The target is the probable transcription termination protein NusA from Halobacteria.

Target sequence: MAVTLDDDARQYLATFEEVTGATGIDCVPEERDERDTSSGASAGTDAAHSSGVEHDGGNENTTATGDVESRHSDRLVIVVERGQMGEAIGPEGQTIQQLEDRLGRSIRLVENADDPESFVANAFAPAAVYNVTISENDDTVAYVEVADADRGIAIGSGGRTIETARTLAARHFEIDDIQLI

Starting minibinder sequence: QSRAYRSAMRKLPEVRAIPDAARRHRLAREVLAGFLRAGDREAGDIFLYELGQLYPDDPEVARIAREYYRRARRQ

Co-folded model of the target and the binder:
Amino acid sequence: MAVTLDDDARQYLATFEEVTGATGIDCVPEERDERDTSSGASAGTDAAHSSGVEHDGGNENTTATGDVESRHSDRLVIVVERGQMGEAIGPEGQTIQQLEDRLGRSIRLVENADDPESFVANAFAPAAVYNVTISENDDTVAYVEVADADRGIAIGSGGRTIETARTLAARHFEIDDIQLI
Amino acid sequence: QSRAYRSAMRKLPEVRAIPDAARRHRLAREVLAGFLRAGDREAGDIFLYELGQLYPDDPEVARIAREYYRRARRQ
């Protein structure tokens, strides 16, 4: 069953293919936790970003200078054709960095797979997935066994990783839900 | 089926499982040295990409990457 691409996804994939030479299968946005917009290495311990999204015109000068870093930090998830992750990343990561610079967006790459179990496992990379079991009772549910130490990575800040995995699994394999076990 | 991707992704969990950062950095260097010896430059690129995604602000990861690419270019 082929996925449907909207106009934005088609444009992003065209640029992806132009820059990397790899084939892009799908492109979906990943919603980031507002508290995790910076570099993220600090582990988001700062809750001071409480709903401060409407702060305050005190920084109107940055707006006047055309500063766009907040808009351009939203992450895109691109599903890359099997065997082409290396092409998309490029030597020394320079190709993917060039794409991120061109789009002004952080990019997360997920490798495509022909079977639903492998596809779902790839959507959780780099979390260590031990097993994926598909149950088809009334709903189709993927049960994903993740290393205990990697459960936080598999969920992602604000649930962004598991929600993206759910979106991709539904789009590509008509899987109704994913549950971590 | 990407052989380099599988090789990199098999090694990454071993590194992540180490809670001590210094030991984690040493293992990452060992993994990369293994990729160099095998001539598997693509696996090294993928491994460093994913490591950077996990630890984007760790300055030692940036140093590991620079060391690796300097050595890789000399071979």

All structures and binding outcomes here are computational predictions, and none has been measured.

## Variant 1

Problem: Binder Gln1 grazes target Arg82 and Gly83, binder Val15 makes no stable contact, and binder Tyr69 rests against target Glu92. What does Q1M+V15Y+Y69L do?

Solution: Predicted binding is weaker, so the starting design remains the incumbent, the best so far. No reliable bound arrangement emerges to show which replacement is responsible.

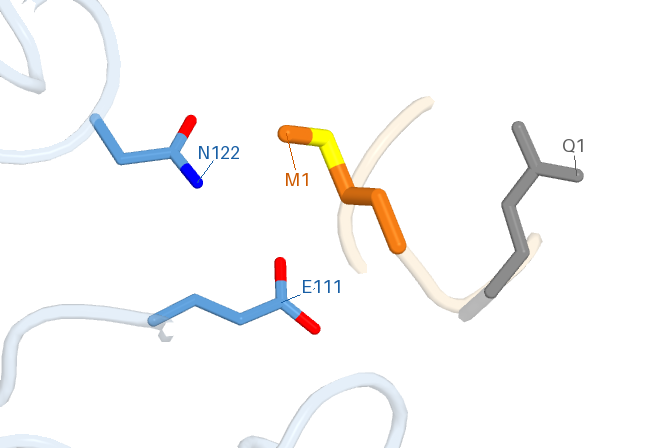
Q1M near target Glu111 and Asn122, with the old side chain gray, the new one orange and target residues blue. In every panel, a dashed line is a polar contact in that particular model; the text goes by what most predictions agree on, which may be fewer bonds.

## Variant 2

Problem: Binder Tyr5 touches target Met85 and Glu111, Pro13 meets target Ala128, and Ile46 covers target Gly86 and Ile89. Binder Arg16 salt-bridges target Asp150 and hydrogen-bonds to the target's Pro126 backbone. How does Y5N+P13D+R16Y+I46K fare?

Solution: It is predicted to impair binding severely, and the complex cannot be modelled reliably. Losing a salt bridge and putting charge against a nonpolar patch may both contribute.

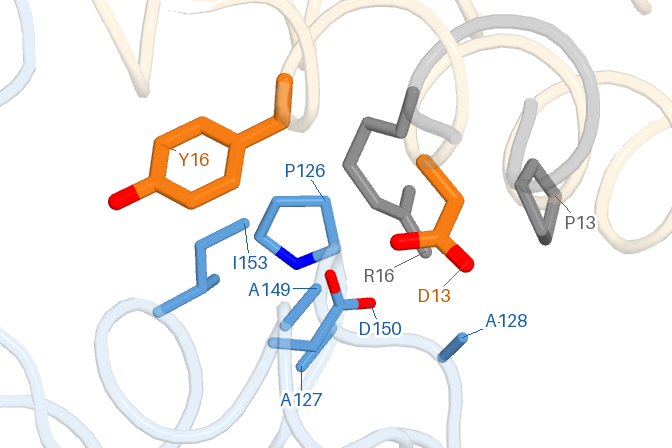
R16Y+P13D with target Pro126, Ala128 and Asp150.

## Variant 3

Problem: Binder Met9 lies against target Pro126. In binder helix 4, Glu67 has no lasting contact and Tyr69 meets target Glu92. What follows from M9R+E67R+Y69L?

Solution: Predicted binding is much weaker, with no dependable structure. Y69L has now appeared in two losses, which raises suspicion without isolating it.

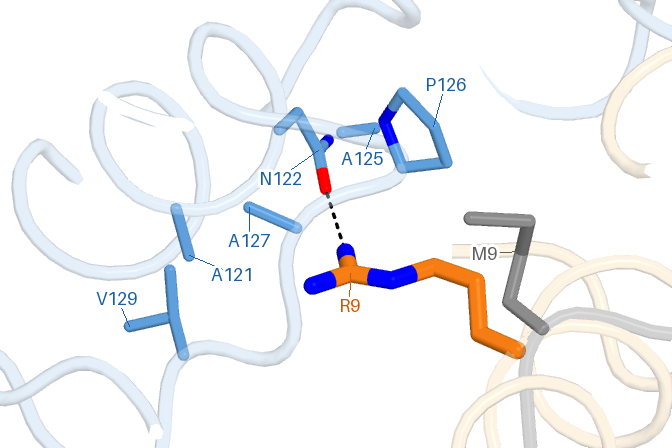
M9R with target Ala125, Pro126 and Ala127.

## Variant 4

Problem: Tyr49, in binder helix 3, nestles against target Ile89, Ile96 and Leu109 and hydrogen-bonds to the target's Ile107 backbone. What does Y49E do?

Solution: This replacement alone is predicted to weaken binding greatly. The binder's placement becomes uncertain, probably because a carboxylate cannot substitute for an aromatic ring on this hydrophobic patch.

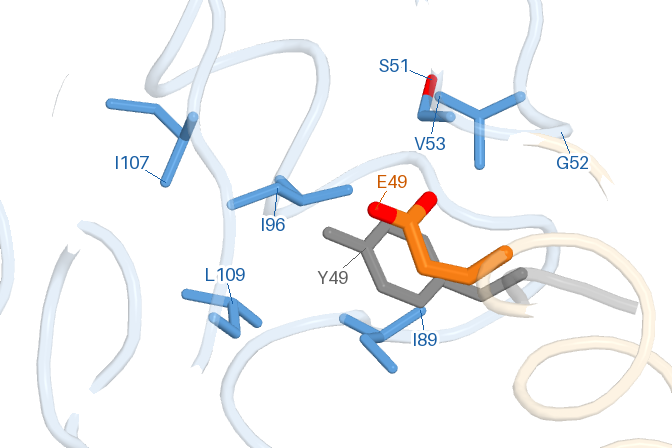
Y49E with target Ile89, Ile96, Ile107 and Leu109.

## Variant 5

Problem: Asp45, in binder helix 3, touches target Pro91 and hydrogen-bonds to the target's Glu92 backbone. What is the effect of D45E?

Solution: Predicted binding is essentially unchanged, and the incumbent stays. The longer Glu45 only brushes target Gly86 and Ile89. New contacts from binder Gln1, Ser2 and Tyr5 to target Glu111 or Asn122 may offset those lost.

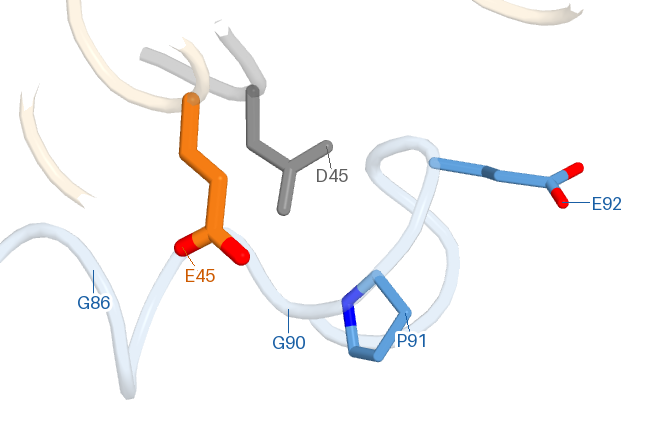
D45E with target Gly86, Pro91 and Glu92.

## Variant 6

Problem: Pro13, in binder helix 1, sits against target Ala128. How does P13F compare?

Solution: Predicted binding is stronger, making this the incumbent. Phe13 keeps target Ala128 and reaches target Tyr130, although binder Leu12 and Asp45 each give up a contact. The ring probably buries more surface, and removing proline may steady the helix.

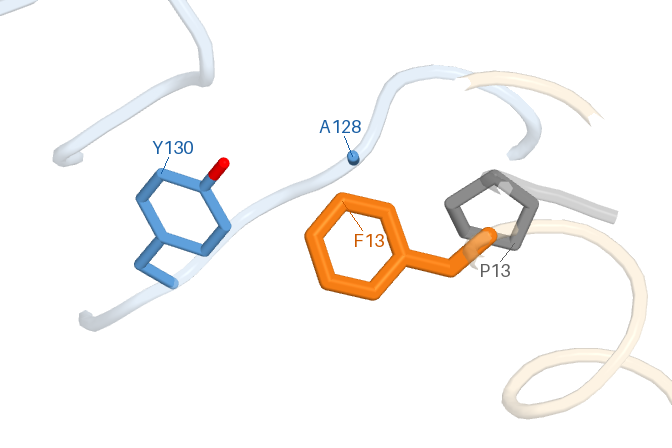
P13F with target Ala128 and Tyr130.

## Variant 7

Problem: Ser2, in the binder's opening loop, skims target Gly83 and Glu111. Binder Glu67 has no stable partner, and Tyr69 touches target Glu92. What does S2R+E67R+Y69L do?

Solution: It is predicted to impair binding sharply. Arg2 contacts target Gly83 but approaches target Arg82, suggesting repulsion between positive charges. Leu69 still touches target Glu92, though it may share the blame.

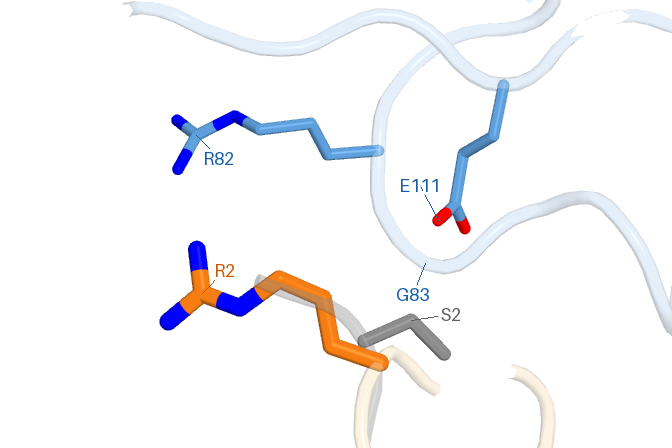
S2R with target Arg82, Gly83 and Glu111.

## Variant 8

Problem: Arg73, in binder helix 4, forms a salt bridge with target Glu92. What happens with R73V?

Solution: Predicted binding is weaker. The short, neutral valine scarcely reaches target Glu92, so the missing charge pair is the likely cause.

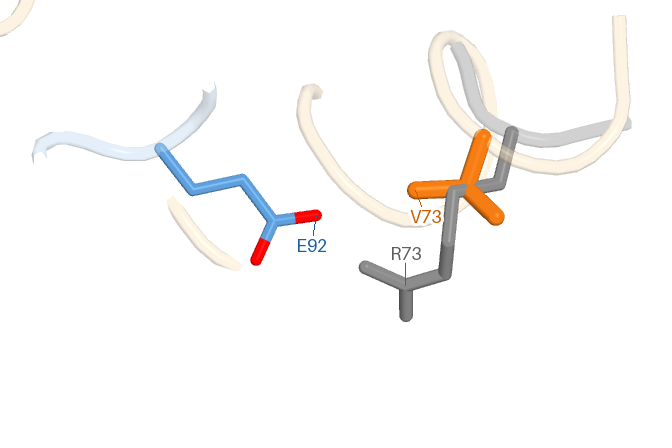
R73V with target Glu92.

## Variant 9

Problem: Binder Gln1, Met9 and Tyr69 touch target Arg82, Pro126 and Glu92, respectively. How does Q1M+M9R+Y69R fare?

Solution: The combination is predicted to strengthen binding and becomes the incumbent. Arg69 lies against target Glu92 and hydrogen-bonds to its backbone, while Met1 and Arg9 make only glancing contacts. Binder Arg16 and Asp45 gain hydrogen bonds to the backbones of target Ala149 and Glu92. Positive charge beside that glutamate plausibly helps, but no replacement can be credited alone.

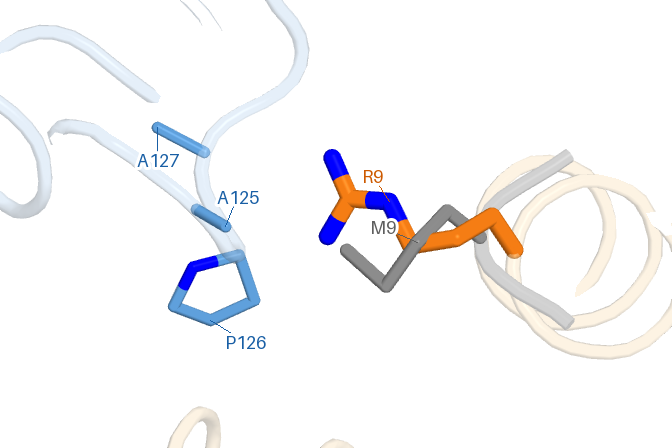
M9R with target Ala125, Pro126 and Ala127.

## Variant 10

Problem: Binder Met1 grazes target Glu111 and Asn122, and Glu50, in binder helix 3, grazes target Met85, Ala125 and Pro126. Binder Gly52 and Arg71 lack stable contacts. What does M1Q+E50Q+G52K+R71L do?

Solution: It is predicted to improve binding and takes over as incumbent. Binder Gln50 and Gln53 now rest on target Pro126, Tyr5 gains target Asn122, and Ile46 gains target Met85, although binder Arg69 loses its hydrogen bond. The other replacements make no lasting contact. Removing a charge beside a largely nonpolar surface may help, though E50Q is not tested alone.

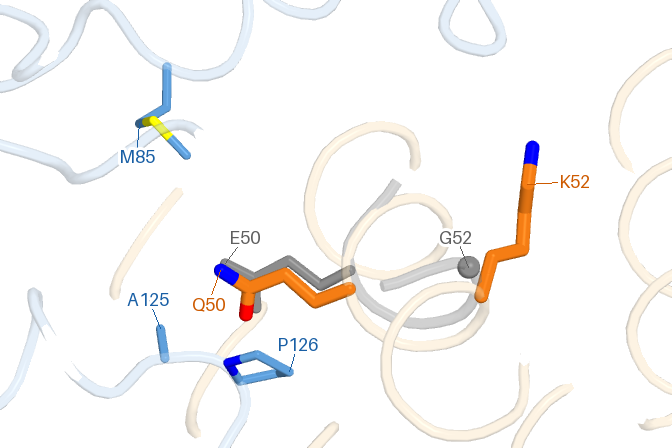
E50Q+G52K with target Met85, Ala125 and Pro126.

## Variant 11

Problem: Binder Arg16 pairs with target Asp150. Binder Asp45 and Arg69 contact target Glu92, which binder Arg73 now only brushes. What follows from R16F+D45R+R69Y+R73N?

Solution: Predicted binding is weaker. The binder shifts: Phe16 meets target Pro126, Arg45 hydrogen-bonds to the backbones of target Gly86 and Gly90, and Asn73 to target Glu92. These gains apparently cannot repay the lost salt bridge and binder Ile46's departure from target Gly86 and Ile89.

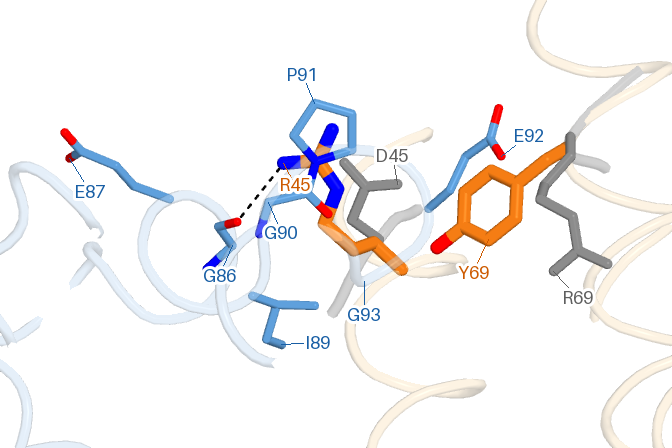
D45R+R69Y with target Gly86, Ile89, Gly90 and Glu92.

## Variant 12

Problem: Tyr5, in binder helix 1, spans target Met85, Glu111 and Asn122. What is the effect of Y5R?

Solution: Predicted binding is far weaker, even though Arg5 salt-bridges target Glu111 and hydrogen-bonds to target Asn122. Binder positions 5 and 46 both lose target Met85, suggesting that aromatic packing matters more here than added polar bonds.

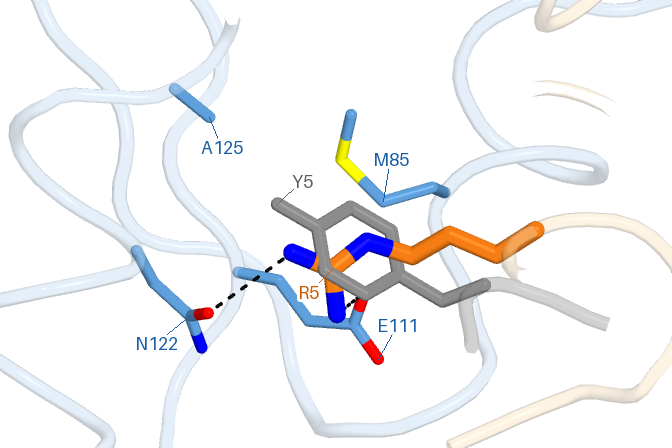
Y5R with target Met85, Glu111 and Asn122.

## Variant 13

Problem: Binder Leu12 skims target Pro126, Phe13 covers target Ala128 and Val129, and binder Arg69 meets target Glu92. Binder Lys52 has no steady partner. How does L12I+F13R+K52P+R69L compare?

Solution: It is predicted to weaken binding greatly. Arg13 moves onto target Tyr130, but the other contacts change little and do not explain so large a loss. Proline may disrupt binder helix 3, and losing the Phe13 ring may add to the cost.

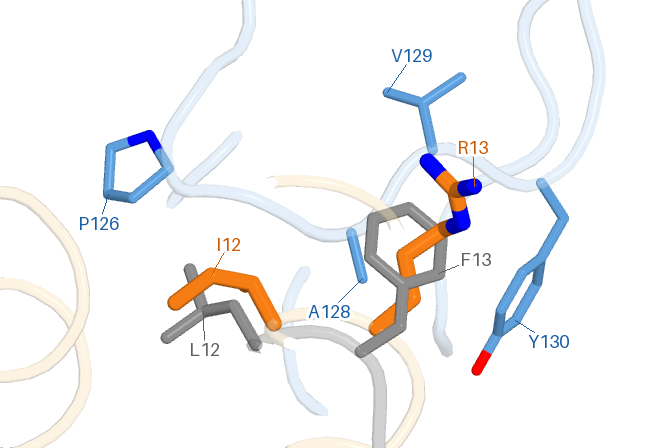
L12I+F13R with target Pro126, Ala128, Val129 and Tyr130.

## Variant 14

Problem: Binder Tyr5 contacts target Met85, Glu111 and Asn122. Binder Arg16 pairs with target Asp150, and Tyr49 covers target Ile89 and Leu109. What does Y5N+R16Y+Y49L do?

Solution: Predicted binding is much weaker, and no trustworthy complex emerges. Removing two packed rings and a salt bridge probably strips away too much of the interface.

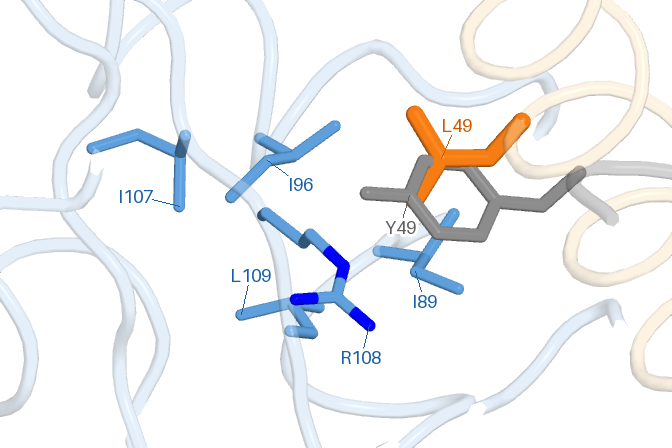
Y49L with target Ile89, Ile96 and Leu109.

## Variant 15

Problem: Binder Ser2 hydrogen-bonds to target Glu111, and Phe13 covers target Ala128 and Val129. Binder Arg16 and Arg69 meet target Asp150 and Glu92, respectively. What happens with S2R+F13R+R16F+R69L?

Solution: The set is predicted to impair binding severely. Its bound arrangement is too uncertain to explain why, though each replacement has also appeared in an earlier loss.

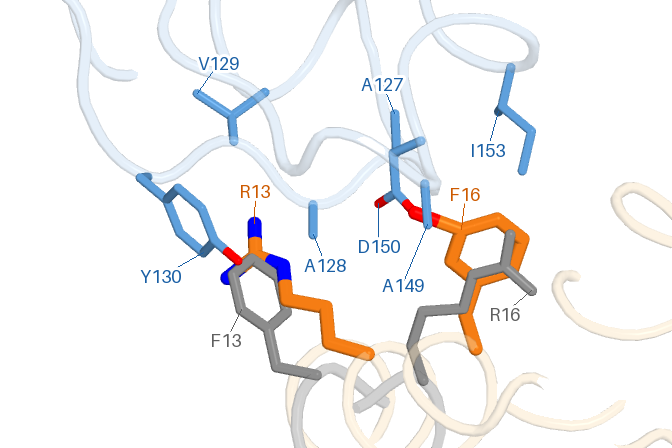
F13R+R16F with target Ala128, Val129, Tyr130 and Asp150.

## What the predictions favor

Variant 10 is the best overall, with far stronger predicted binding than the start. It carries M9R+P13F+E50Q+G52K+Y69R+R71L, position 1 having returned to glutamine.

Final sequence: QSRAYRSARRKLFEVRAIPDAARRHRLAREVLAGFLRAGDREAGDIFLYQLKQLYPDDPEVARIAREYRRLARRQ

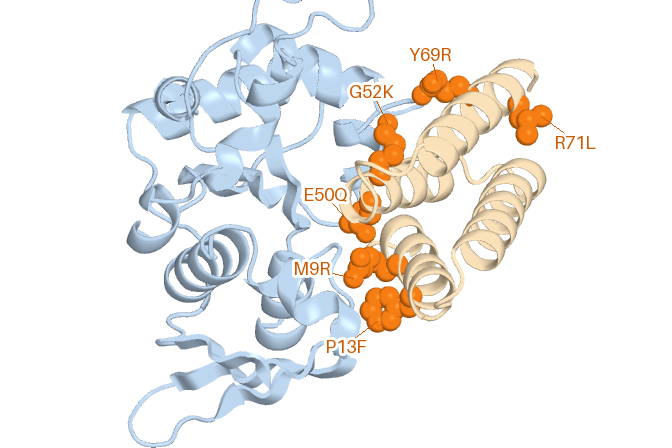
The final complex, with the target pale blue, the binder pale orange and side chains that differ from the start as orange spheres.

The predictions favor aromatic binder residues on the target's nonpolar patches: Tyr5 on target Met85, Phe13 on target Ala128 and Val129, and Tyr49 on target Ile89 and Leu109. Single replacements support each choice. Hydrophobic binder Ile46 adds packing against target Met85, Gly86 and Ile89.

Around these, they favor binder Arg16 beside target Asp150, arginines at 69 and 73 near target Glu92, and neutral Gln50 on target Pro126. Binder Arg9 hydrogen-bonds to the backbones of target Pro126 and Ala127 in the final model. Of these polar positions, only 73 is tested alone. Binder position 45 tolerates either aspartate or glutamate.

The predictions argue against swapping binder Tyr5 or Tyr49 for charged residues. Less certainly, they disfavor losing Arg16, arginine at binder position 2 or 13, leucine at 69, and proline within helix 3.